The starting design is a nanobody that rests all three of its CDR loops on a mostly helical face of the mannitol operon repressor from Pseudomonas syringae. Every structure and outcome described here is computed, with none measured.

Target sequence: MISGQDNDKLRRLINEFHDESDRGCAVITICVLEEKLLELLEARVPKCSASELRNLAPLGRLSLSVDNAYLVGVLSERNRTEFKQLIKIRNMFAHKPLEGLSFLHHDIIHLCSKLILCDMVDELILEDARHRYVCSVVMLYLSLHHELEELERITELPDRGFVFED

Starting nanobody: QVQLVQSGGGLVQAGGSLRLSCAASVRSFSLPFMGWYRQAPGKQRELVADISLLGSTNYADSGKGRFTISRDNAKNTVYLQMNRLKPEDTAVYYCHAELLVRPSRSAWGQGTQVTVSS

Numbering is sequential along each chain, with no antibody scheme, and residues are the nanobody's unless marked as the target's. In CDR1, R27 and S30 hydrogen-bond to the target stretch from D119 to D122. CDR2 lies against the target's N-terminal region and its L142, while CDR3 covers target I14, H18, C135 and V138. D50 and E98 both form salt bridges with target R11. Each round alters the current lead, the best design so far.

V26, in CDR1, rests against target D122. What does V26→D do?

Predicted affinity is far lower, and the starting design stays. The variant cannot be placed reliably on the target. A likely cause is repulsion between the new carboxylate and that of target D122.

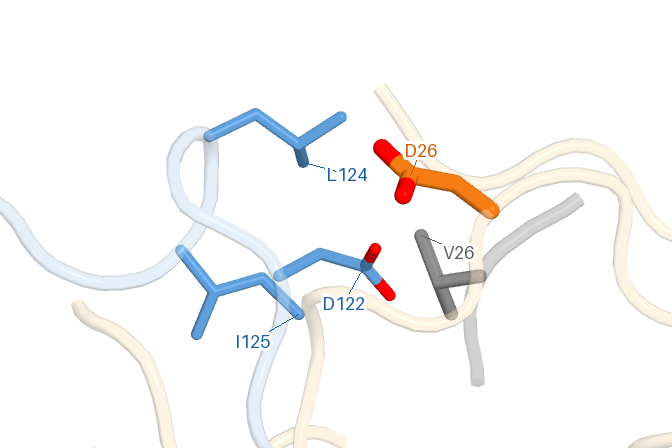
V26→D laid onto the earlier pose near target D122, L124 and I125, with the old side chain gray, the new one orange and target residues blue. Here and below, any dashes link polar atoms that lie close in one sampled model; only those that persist from model to model count as bonds in the text.

S30 hydrogen-bonds to the backbone and side chain of target D122, and L54 in CDR2 touches target I2, L10, L142 and H145. How does S30→I + L54→M fare?

It is inferior by the score and is dropped. The pose shifts: I30 meets target V121, I125 and C135, M54 keeps only target L142, and V26 and R27 lose contacts. Isoleucine lacks serine's hydroxyl, which may loosen CDR1, though either replacement could be responsible.

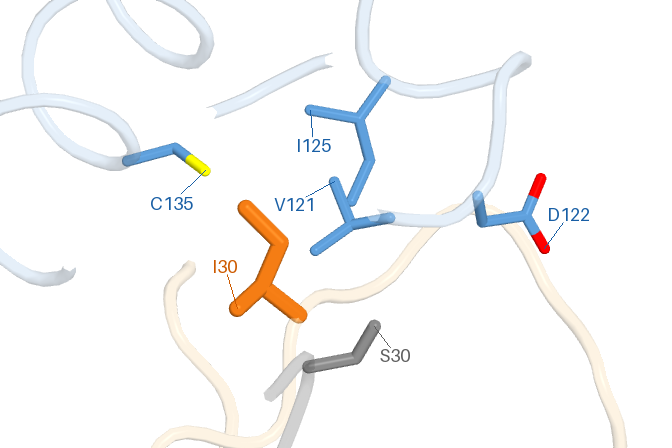
S30→I with target V121, D122, I125 and C135.

In CDR3, L100 lies against target I14, C135 and V138, with a backbone hydrogen bond to target H18, while R102 pairs with target E127. What follows from L100→I + R102→P?

Predicted affinity is higher, and this becomes the current lead. I100 retains only target C135 and V138, and P102 settles against target H18. Proline may stiffen the loop in a useful shape, but this round cannot separate the two replacements.

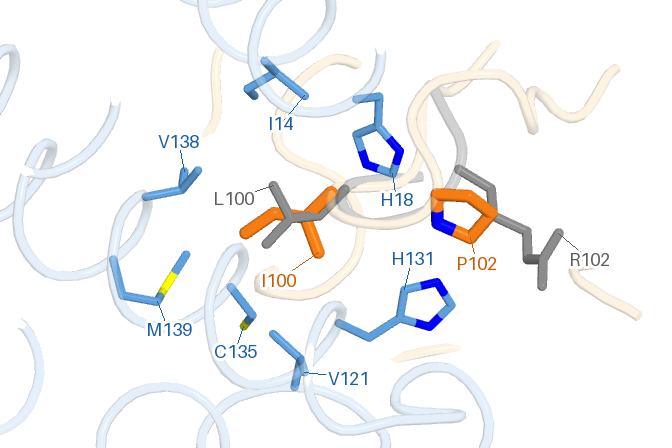
L100→I + R102→P among target residues including I14, H18, C135 and V138.

N58, in CDR2, only grazes target G4. Does N58→D matter?

The score is essentially level, so the current lead keeps N58. D58 sits more snugly against target G4, and R27 loses its salt bridge to target D122. This peripheral position appears to accept either amide or acid.

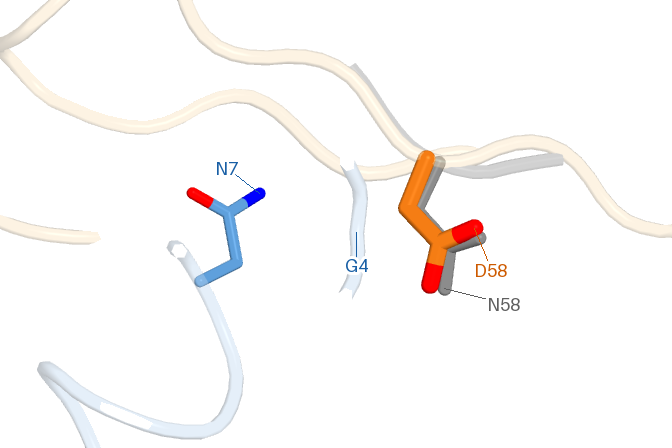
N58→D beside target G4 and N7.

F33 in CDR1 covers target N7, L10 and R11. In CDR3, L99 touches target I125 and R105 pairs with target E127. What comes of F33→I + L99→G + R105→V?

The trio lowers predicted affinity and is discarded. I33 keeps the same neighbors, G99 just brushes target I14, and V105 meets target H18. R27 and S30 lose their hydrogen bonds to target D122. Smaller side chains may let the loops slip, though no single replacement can be blamed.

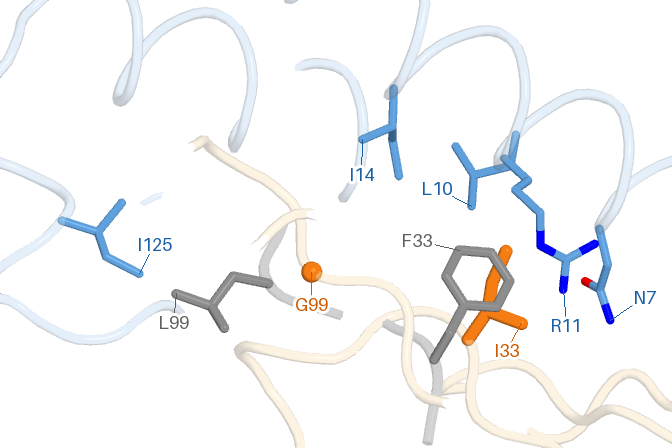
F33→I + L99→G with target N7, L10, R11, I14 and I125.

D50 in CDR2 forms a salt bridge with target R11, and V101 in CDR3 nestles among target H18, I125, H131 and V134. What about D50→R + V101→Y?

This variant is far inferior by the score and is set aside, with no dependable pose. Arginine would face another positive charge, and tyrosine may be too large for valine's niche. Either could suffice.

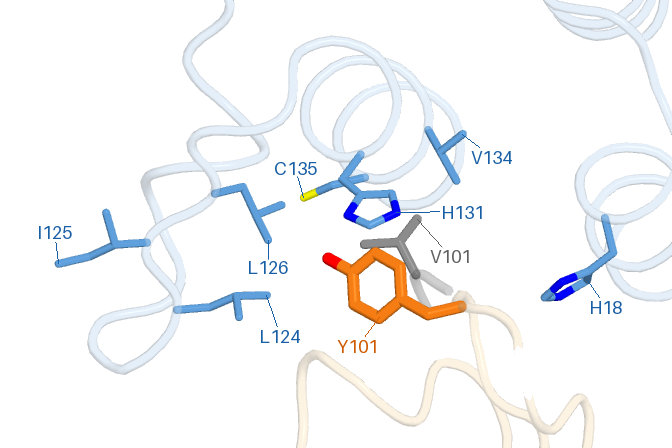
V101→Y among target residues including H18, I125, H131 and V134.

With the ring of F33 lying across target N7, L10 and R11, what does F33→V do alone?

Predicted affinity is lower, so F33 stays. Valine scarcely reaches those three residues, and S52 loses its hydrogen bond to target N7. The site seems to need reach and surface area as well as hydrophobicity.

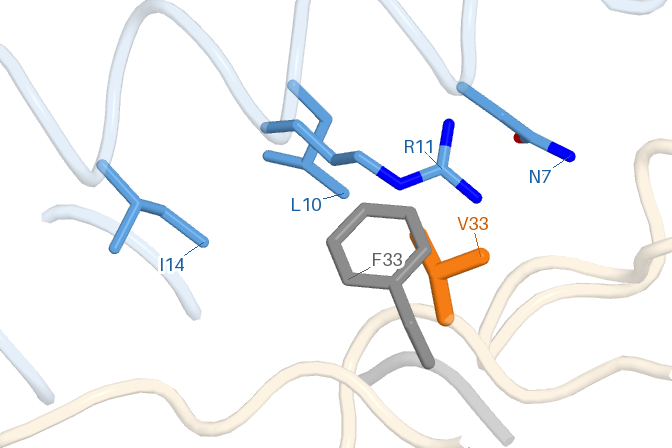
F33→V facing target N7, L10, R11 and I14.

L99 leans on target I125. How does L99→A compare with the current lead?

By the score it is inferior, and leucine is retained. Alanine makes no lasting target contact, and both V26's packing and R27's backbone hydrogen bond with target D122 disappear. Leucine's bulk may help seat the neighboring CDR1.

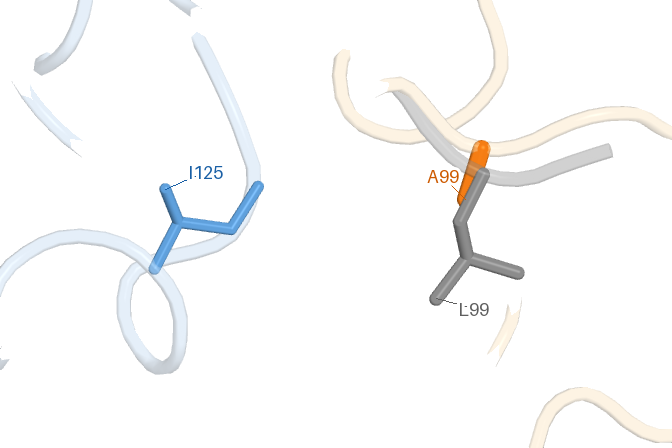
L99→A near target I125.

R27 hydrogen-bonds to the backbone of target D119 and holds target D122 through packing, a backbone hydrogen bond and a salt bridge. S52 in CDR2 hydrogen-bonds to target N7. What is the effect of R27→Y + S52→R?

Predicted affinity is much lower, and neither is kept. No trustworthy pose emerges. Tyrosine probably cannot reproduce arginine's multiple hydrogen bonds, while arginine may crowd the space that serine occupies.

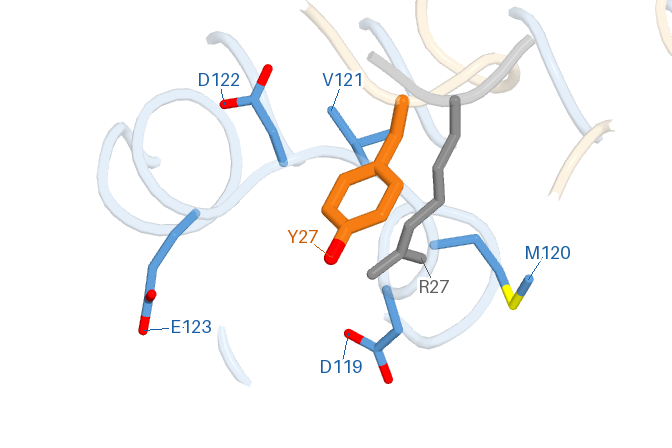
R27→Y alongside target D119 through E123.

L54 touches target L142 and H145, N58 skims target G4, and I100 contacts target C135 and V138. Where does L54→D + N58→D + I100→L land?

It is superior by the score, and all three enter the current lead. L100 regains target I14 and the backbone hydrogen bond to target H18. D54 meets target L10, although close to the negative target D8, and D58 lightly touches target G4 and Q5. The restored leucine contacts are a plausible source of the gain, but the aspartates may contribute.

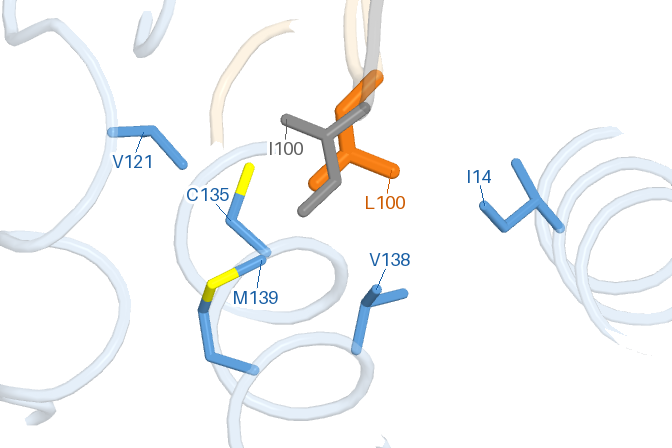
I100→L with target I14, V121, C135, V138 and M139.

S30 still hydrogen-bonds to target D122, and F33 now covers target L10, R11 and I14. What happens with S30→H + F33→D?

The pair is rejected, with far lower predicted affinity and no reliable placement. Histidine may not fit serine's bonding geometry, and aspartate would put a charge against the nonpolar target L10 and I14.

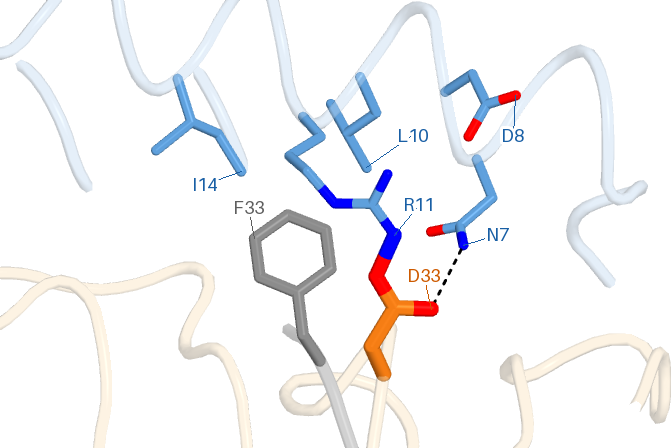
F33→D with target N7, D8, L10, R11 and I14.

S106, in CDR3, has no persistent contact with the target. Does S106→D make a difference?

It proves inferior by the score, so serine remains. D106 brushes target M1, and P102 moves against target H131. These contacts do not explain the loss.

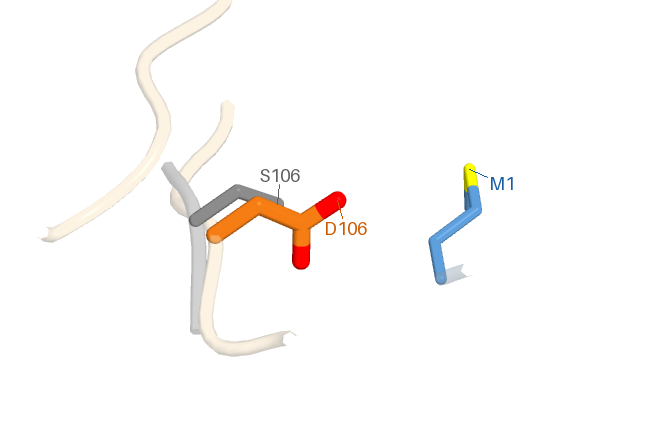
S106→D near target M1.

D58 grazes target G4 and Q5, and P102 sits at the edge of target E127 and H131. What results from restoring the starting residues with D58→N + P102→R?

Predicted affinity is far lower, and the current lead stands. N58 rests on target G4, R102 recovers its salt bridge to target E127, and V101 loses target C135. Since exchanging N58 and D58 is neutral in an earlier round, losing proline is the likelier cause, perhaps through loop shape.

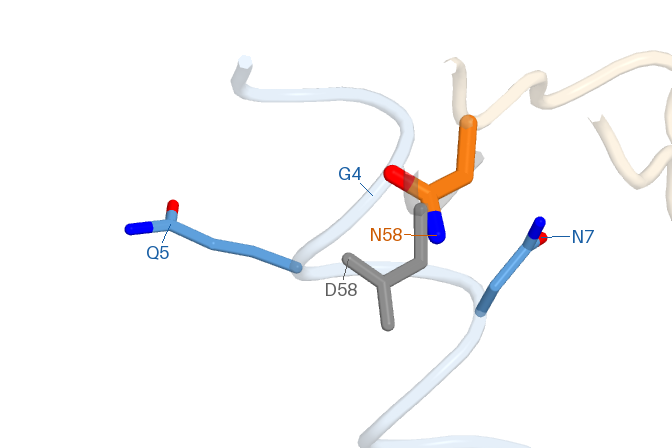
D58→N beside target G4, Q5 and N7.

R27 now hydrogen-bonds to the backbone of target D119, M120 and V121, and through its own backbone to target D122. How is R27→D received?

The replacement is inferior by the score and is not adopted. Those bonds vanish, D27 lies near the like charge of target D122, and S30 loses a hydrogen bond there. This stretch appears to suit a long hydrogen-bond donor better than a short acid.

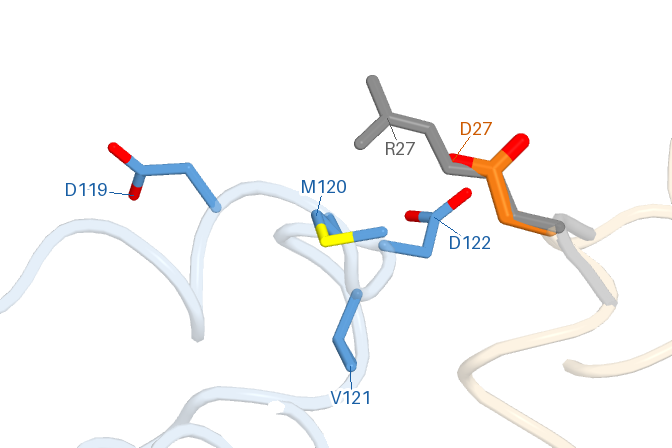
R27→D with target D119, M120, V121 and D122.

S104, in CDR3, has no regular partner on the target. What does S104→N bring?

Predicted affinity is higher, making this the current lead. N104 also lacks a stable target contact, so the interface offers no explanation. An effect on loop conformation is possible.

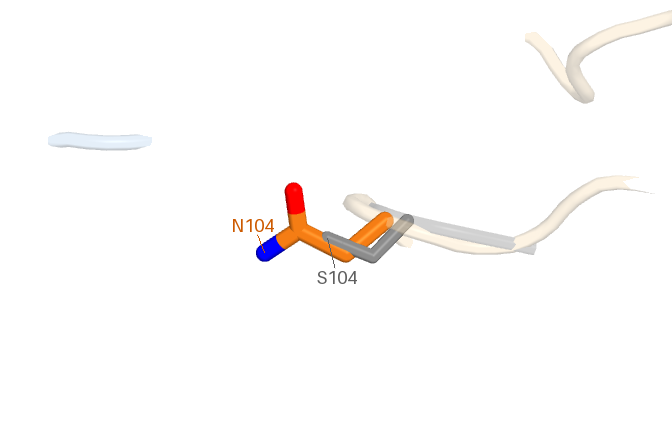
S104→N, with no target residue close enough to draw.

D54 touches target L10 near target D8. D58 skims target S3, G4 and Q5, as P102 does target E127 and H131. How does D54→F + D58→S + P102→R turn out?

It is far inferior by the score, and none of it carries forward. In a shifted pose, F54 reaches target L142, S143 and H146, S58 stays peripheral, and R102 meets target H18. P32 and F33 both lose target I14. That lost packing or the missing proline could be responsible.

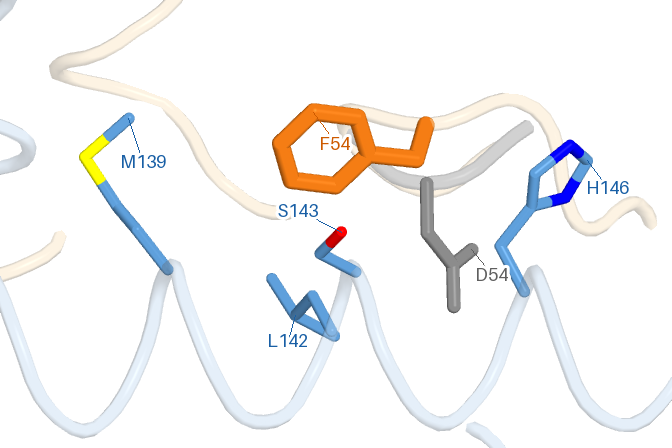
D54→F with target M139, L142, S143 and H146, the old binder laid onto the new pose.

F29 in CDR1 lies against target M120 and M139, while D58 lightly contacts target S3, G4 and Q5. What does F29→I + D58→N yield?

Predicted affinity is lower, leaving the current lead unchanged. I29 keeps target M139 but trades target M120 for V121, and N58 rests on target Q5. An aromatic ring probably suits the two methionines better, though that replacement is not tested alone.

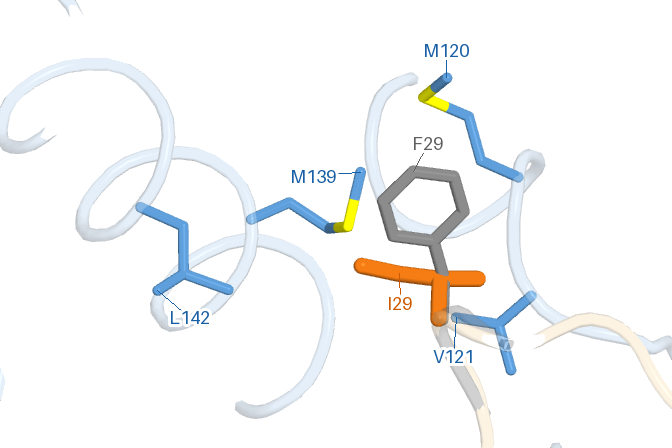
F29→I with target M120, V121, M139 and L142.

The best design overall carries L54→D + N58→D + R102→P + S104→N. It is far superior to the start by the score, and its interface is predicted with confidence.

Final nanobody: QVQLVQSGGGLVQAGGSLRLSCAASVRSFSLPFMGWYRQAPGKQRELVADISLDGSTDYADSGKGRFTISRDNAKNTVYLQMNRLKPEDTAVYYCHAELLVPPNRSAWGQGTQVTVSS

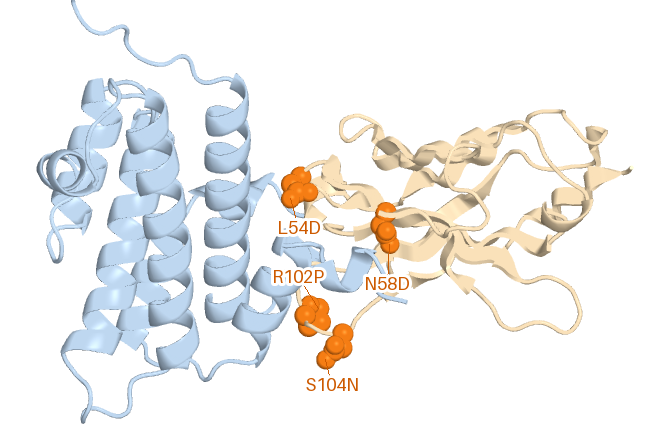
The final complex, with the target pale blue, the nanobody pale orange and side chains that differ from the start as orange spheres.

The predictions favor a binder that grips target D119 through D122 with hydrogen bonds, using arginine at binder position 27 and a small hydroxyl at 30. The salt bridge from R27 seems dispensable, as the best design lacks it. They also favor substantial nonpolar side chains: F33 over target L10, R11 and I14, leucine at 99, and probably F29 against the target methionines. L100 and the compact V101 cover the patch around target C135, while D50 and E98 complement target R11, though none of these four is tested singly.

Within CDR3, the predictions prefer N104 and, on less direct evidence, P102, despite their having little or no target contact. Positions 54 and 58 accommodate aspartate without any isolated benefit. The predictions argue against acids at 26 or 27, beside target D122, against aspartate at 106, and against shrinking F33 or L99. Combined replacements also cast doubt on a positive charge at 50, an acid at 33, and bulkier side chains at 30, 52 or 101.